The target is a DUF2513 domain-containing protein from a Gemmatimonadales bacterium.

Target sequence: MKRDSILLARILKTIEAAPYDFSDTPLDLDLEGYSEDAIAYHVLLLHEAGMITASTHGISDDGRIRPRPIRLTWKGHEYLERTANGMSEEA

Starting nanobody (VHH), numbered sequentially along the chain: DVQLQASGGGSVQAGGSLRLSCVASQNVQFFLNVGWYRQVPGSQRERVALITSSGIKYAGSVEGRFTISRDNAKNSIYLQMNNLKPEDSAVYYCRAQAIDGYWGQGTQVTVSS

All structures and changes in binding described here are computed, and none has been measured.

## Candidate 1

F30I/S54K gives a large predicted loss relative to the starting design. In CDR1, F30 lies against target R10, whereas the smaller I30 touches target I6 instead. In CDR2, K54 keeps the serine's contact with target A84. Binder I99 gains contacts with target A9 and Y79, yet these do not compensate. Losing the aromatic ring beside the arginine may contribute, and the starting design is retained.

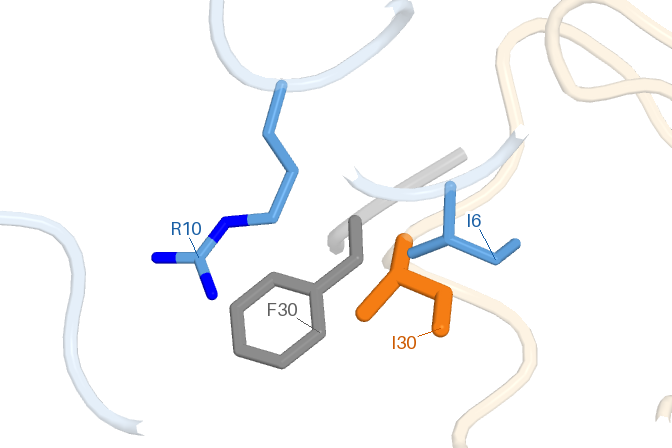
F30I near target I6 and R10, with the old side chain gray, the new one orange and target residues blue. Dashes in these pictures mark polar contacts in a single prediction; the text follows the consensus of the predictions, so the two can differ.

## Candidate 2

With S53D/S54T, both in CDR2, computed binding goes up. S53 has no stable target contact, but D53 forms a salt bridge with target K13, despite lying near the like-charged target E16. T54 only grazes target A84, and binder K57 gains a hydrogen bond to target N85. The new charge pair is a plausible source of the gain. Both substitutions are carried forward.

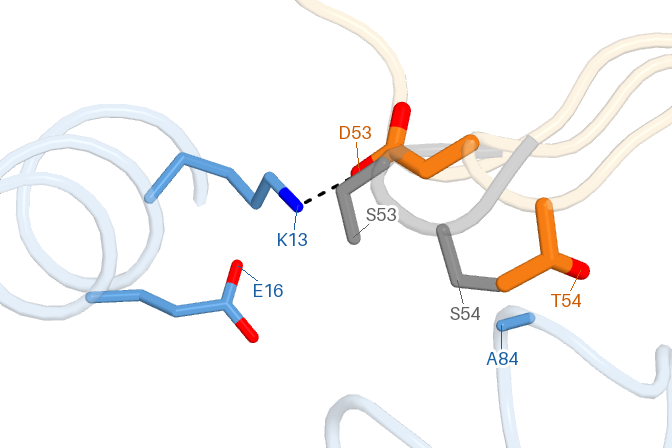
S53D/S54T with target K13, E16 and A84.

## Candidate 3

F31A/K57R is expected to be a much weaker binder than the best design so far. Removing the ring at CDR1 position 31 nearly eliminates its packing against target I6. In CDR2, K57 hydrogen-bonds to target N85, including its backbone, while R57 finds no lasting partner despite keeping the positive charge. Either loss could matter, and neither substitution is kept.

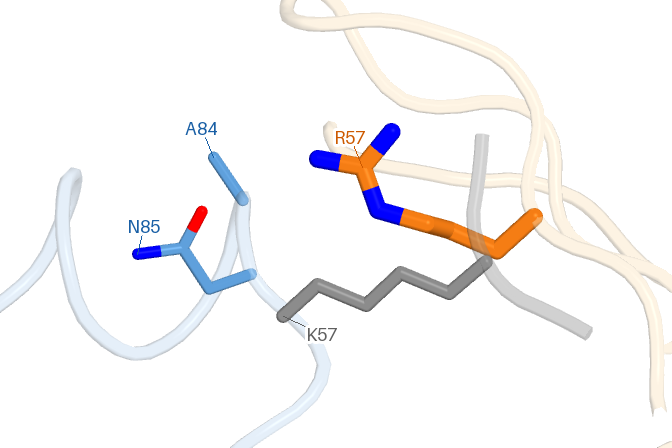
K57R with target A84 and N85.

## Candidate 4

L32R/R95F is expected to reduce affinity sharply, and the complex cannot be placed reliably. CDR1 residue L32 normally nestles among target A9, K13, Y79, L80 and T83, a largely nonpolar patch that probably tolerates a long, charged arginine poorly. R95F also removes a positive CDR3 side chain that rests against target E89. The pair is dropped.

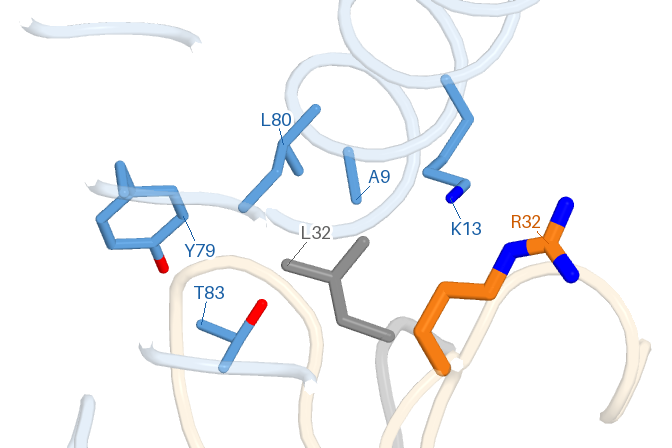
L32R, laid onto the earlier design's pose, with target A9, K13, Y79, L80 and T83.

## Candidate 5

For T52I/A98V, the modelled interaction gets much weaker, with no dependable binding pose. In the best design so far, CDR2 residue T52 touches target A84 and hydrogen-bonds to its backbone, while CDR3 residue A98 fits against target S5 and I6. Isoleucine lacks the hydroxyl of threonine, and valine may crowd the target helix. Neither is adopted.

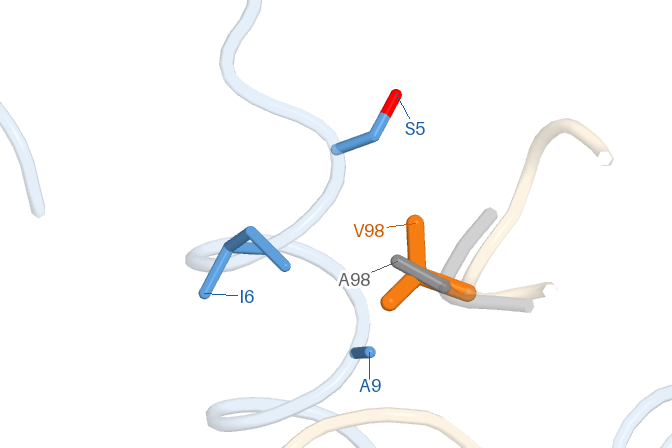
A98V with target S5, I6 and A9.

## Candidate 6

N33S/G55V yields a predicted gain, which the substituted residues' own contacts do not explain. In CDR1, the shorter S33 gives up the asparagine's hydrogen bond to the backbone of target T83, and CDR2 position 55 has no persistent contact as either glycine or valine.

Elsewhere, the backbones of binder Q29 and F31 gain hydrogen bonds to target K13, and binder F30 reaches target I6. Binder D53 is no longer close to target E16, although binder D100 loses a salt bridge with target R3. A better seating of CDR1 may be responsible. This becomes the best design so far.

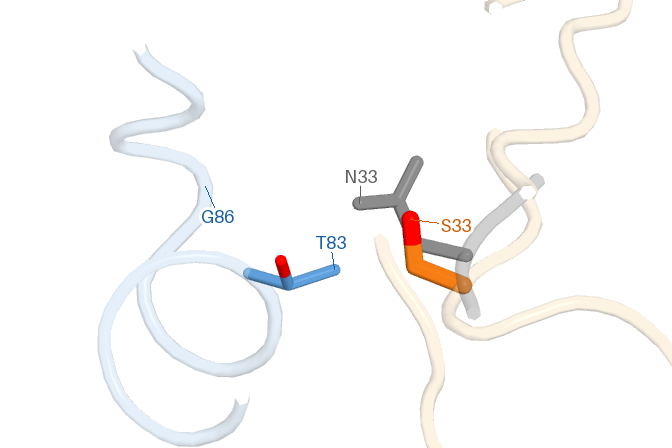
N33S with target T83 and G86.

## Candidate 7

S33N/T52S is expected to enhance affinity. Restoring N33 recovers the hydrogen bond to the backbone of target T83. T52 only packs against target A84 in the preceding design, whereas the smaller S52 also bonds to its backbone. Binder Q26 now contacts target I6 and binder V55 contacts target N85, while binder K57 loses one hydrogen bond to that asparagine. Compact polar side chains appear to suit the exposed backbone at this helix end. Both substitutions are kept.

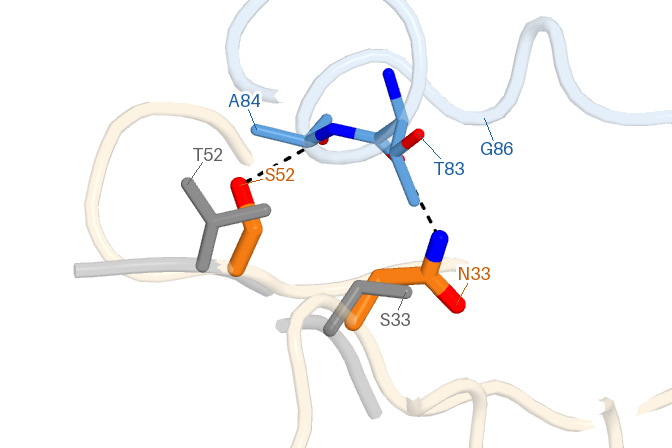
S33N/T52S with target T83, A84 and G86.

## Candidate 8

Computed binding goes down steeply with N33K/Q97E. K33 preserves the bond to the backbone of target T83 and adds packing against target T83 and G86. In CDR3, however, E97 leaves the glutamine's position against target T83 and only brushes target S88. Binder K57 also stops packing against target N85. A negative charge near the target's acidic C-terminal loop may be unfavorable, though the lysine could share responsibility. The pair is set aside.

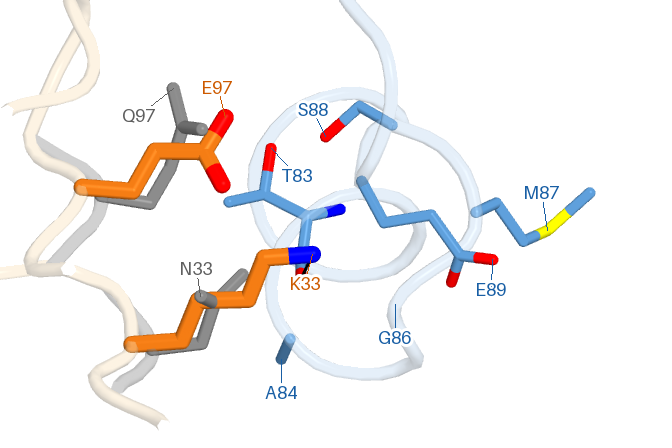
N33K/Q97E with target T83, A84 and G86 through E89.

## Candidate 9

F30Y/V55P is expected to be a weaker binder. Y30 stays against target R10 but loses the phenylalanine's contact with target I6, and P55 no longer reaches target N85. The backbone bonds from binder Q29 and F31 to target K13 disappear, and binder D53 again approaches target E16. Binder T54 gains a bond to the backbone of target A84, and framework residue R47 switches its bond from target G86 to N85. The pattern suggests that CDR1 and CDR2 both shift, and the best design so far stands.

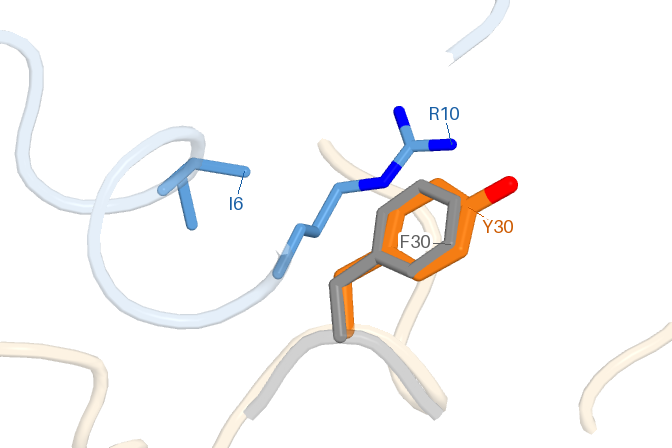
F30Y with target I6 and R10.

## Candidate 10

T54P/Y102R produces a large predicted loss and leaves the pose uncertain. Beforehand, T54 in CDR2 and Y102 in CDR3 make only marginal contact with target A84 and S5, respectively, so direct contacts offer little explanation. Proline may distort CDR2, or the tyrosine may help support CDR3. Both original residues remain.

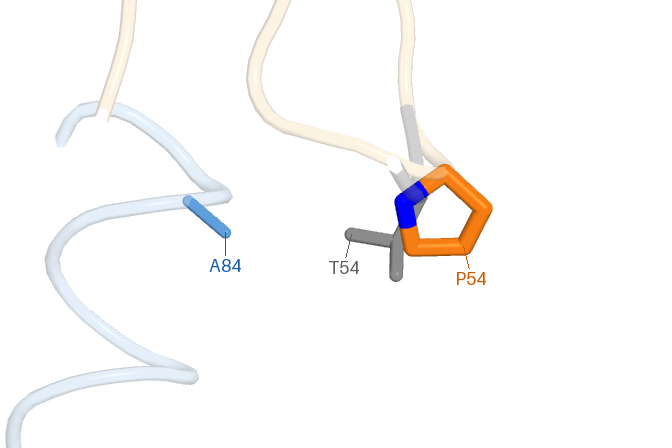
T54P, laid onto the earlier design's pose, beside target A84.

## Candidate 11

The modelled interaction gets weaker with F30D/N33R. D30 retains contact with target I6 and R10 and forms a salt bridge with the latter. R33 keeps the bond to the backbone of target T83, adds one to target S88, packs against target T83 and G86, and pairs with target E89. Binder K57 loses its packing against target N85. The added contacts do not account for the result, though exposed salt bridges may repay little of the cost of shedding water. Neither substitution is retained.

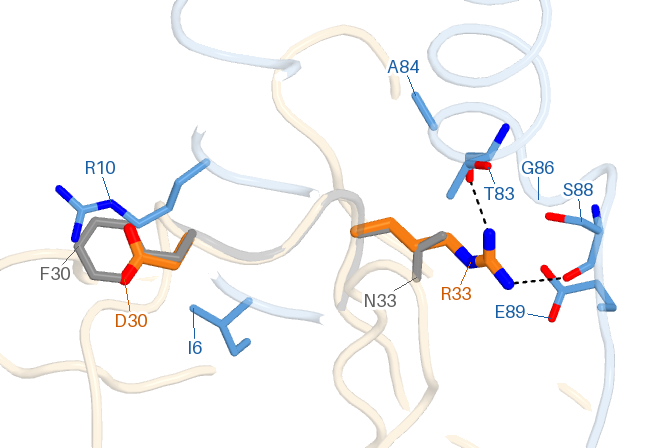
F30D/N33R with target I6, R10, T83, A84, G86, S88 and E89.

## Candidate 12

F31N/T54E is expected to reduce affinity greatly, and no reliable pose emerges. F31 ordinarily covers target I6 while its backbone bonds to target K13, and a small polar amide is a poor replacement for that ring. T54E adds a charge beside binder D53, at a position that hardly meets target A84. Together with candidate 3, this suggests a need for hydrophobic bulk at position 31. The pair is discarded.

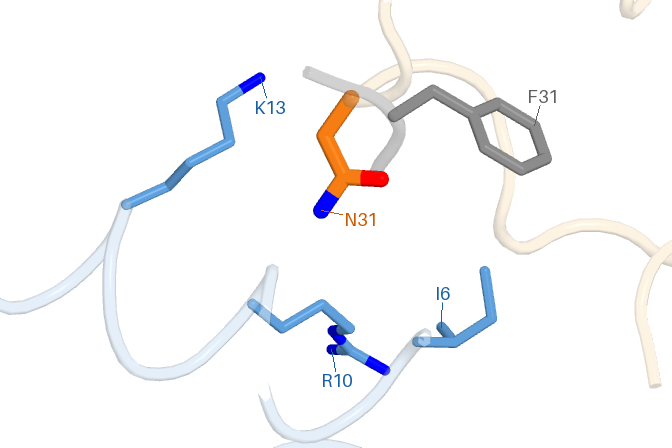
F31N, laid onto the earlier design's pose, with target I6, R10 and K13.

## Candidate 13

S52T/V55L brings a predicted loss. T52 still touches target A84 but lacks the serine's bond to its backbone, and the longer L55 makes only faint contact with target N85. Binder Q26 also loses contact with target I6. Threonine does make that bond in an earlier design, so its fit probably depends on its neighbors. S52 and V55 stay.

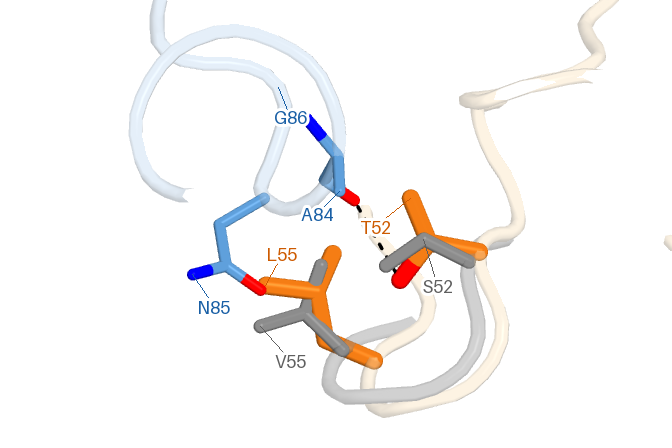
S52T/V55L with target A84, N85 and G86.

## Candidate 14

With K57E/Q97E, computed binding goes down by a wide margin. Reversing the charge at position 57 removes the bond to the backbone of target N85 and most of the packing there, and binder V55 also loses that residue. This time E97 stays against target T83 and bonds to target S88. At target S5, binder A98 loses its packing and binder I99 its backbone bond, although binder D100 gains a hydrogen bond. Q97E is shared with candidate 8, which makes it suspect without isolating it. Neither glutamate is kept.

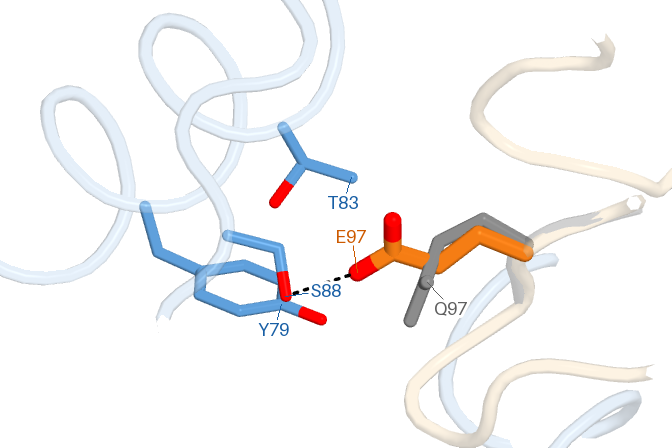
Q97E with target Y79, T83 and S88.

## Candidate 15

F31D/S52F is expected to be a far weaker binder, and its placement on the target is uncertain. D31 replaces the ring that covers target I6 with a charge. F52 removes the hydroxyl suited to bonding with the backbone of target A84 and introduces bulk that probably cannot fit there. The best design so far is unchanged.

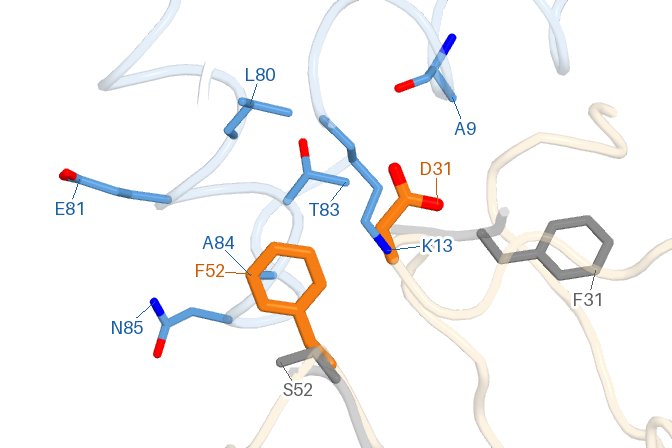
F31D/S52F, laid onto the earlier design's pose, with target A9, K13, L80, E81 and T83 through N85.

## Candidate 16

For D53Q/Q97H, the modelled interaction gets weaker. Q53 still hydrogen-bonds to target K13 but cannot form the aspartate's salt bridge, and the backbones of binder Q29 and F31 lose their bonds to the same lysine. H97 maintains contact with target T83 and adds a bond to target Y79. D53 may therefore help hold target K13 in place for CDR1. The substitutions are not carried forward.

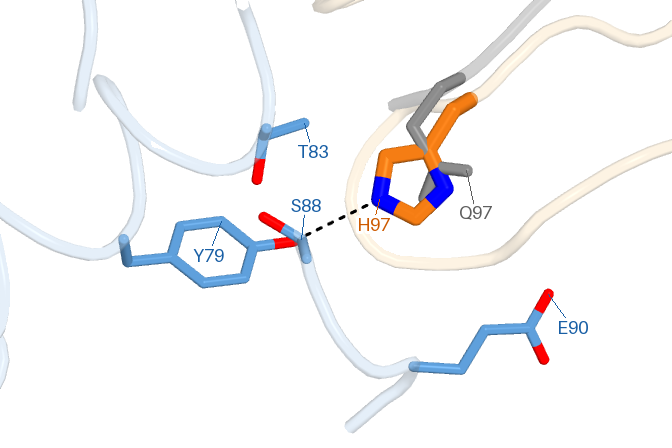
Q97H with target Y79, T83, S88 and E90.

## Candidate 17

F30D/Q97L is expected to reduce affinity. D30 again touches target I6 and R10 and forms a salt bridge with the arginine, while L97 rests against target T83 as the glutamine does. No lost contact explains the outcome. The similar result for candidate 11 suggests that a charge pair does not replace the phenylalanine's broad nonpolar surface. This pair is also dropped.

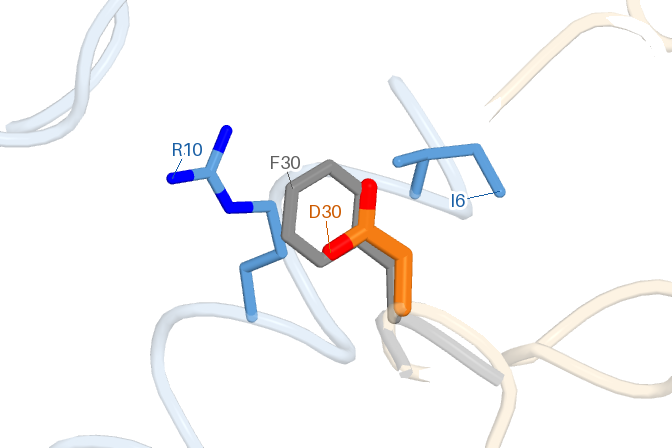
F30D with target I6 and R10.

## Final design and target preferences

Candidate 7 is the best overall. It differs from the start by T52S/S53D/S54T/G55V and is expected to be a much stronger binder, with a confidently modelled interface.

Final sequence: DVQLQASGGGSVQAGGSLRLSCVASQNVQFFLNVGWYRQVPGSQRERVALISDTVIKYAGSVEGRFTISRDNAKNSIYLQMNNLKPEDSAVYYCRAQAIDGYWGQGTQVTVSS

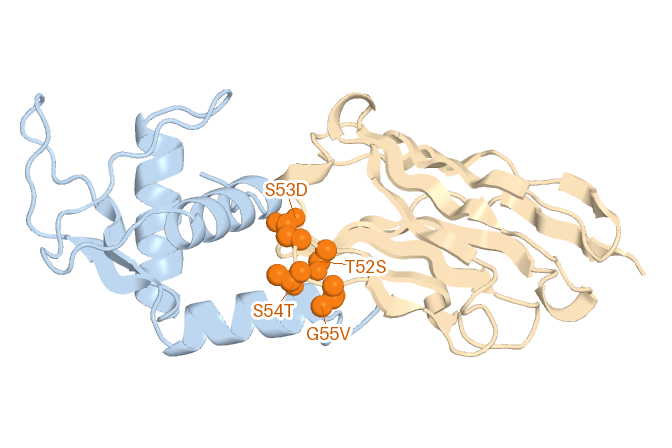
The final complex, with the target pale blue, the binder pale orange and side chains that differ from the start as orange spheres.

Because substitutions come in pairs, preferences at single positions are inferences. The predictions favor a hydrophobic CDR1, with F30 and F31 against target I6, F30 also against target R10, and L32 in the patch formed by target A9, K13, Y79, L80 and T83. They favor an acidic residue at binder position 53 to pair with target K13, which also bonds to the CDR1 backbone.

Around target T83 through N85, the predictions favor binder N33, S52 and K57 as hydrogen-bond partners for the backbone, with V55 and a neutral Q97 packing alongside. In CDR3, a small A98 fits against target S5 and I6. Binder I99 and D100, which are never varied, anchor the loop to target S5, and I99 also packs against target L8 and Y79.

The predictions argue against smaller or charged residues at binder positions 30 to 32, long basic residues at 33, bulky hydrophobic residues at 52, replacement of K57, glutamate at 97 and proline at 54 or 55. Additional salt bridges or hydrogen bonds do not by themselves bring a predicted gain, particularly when they come at the expense of existing packing.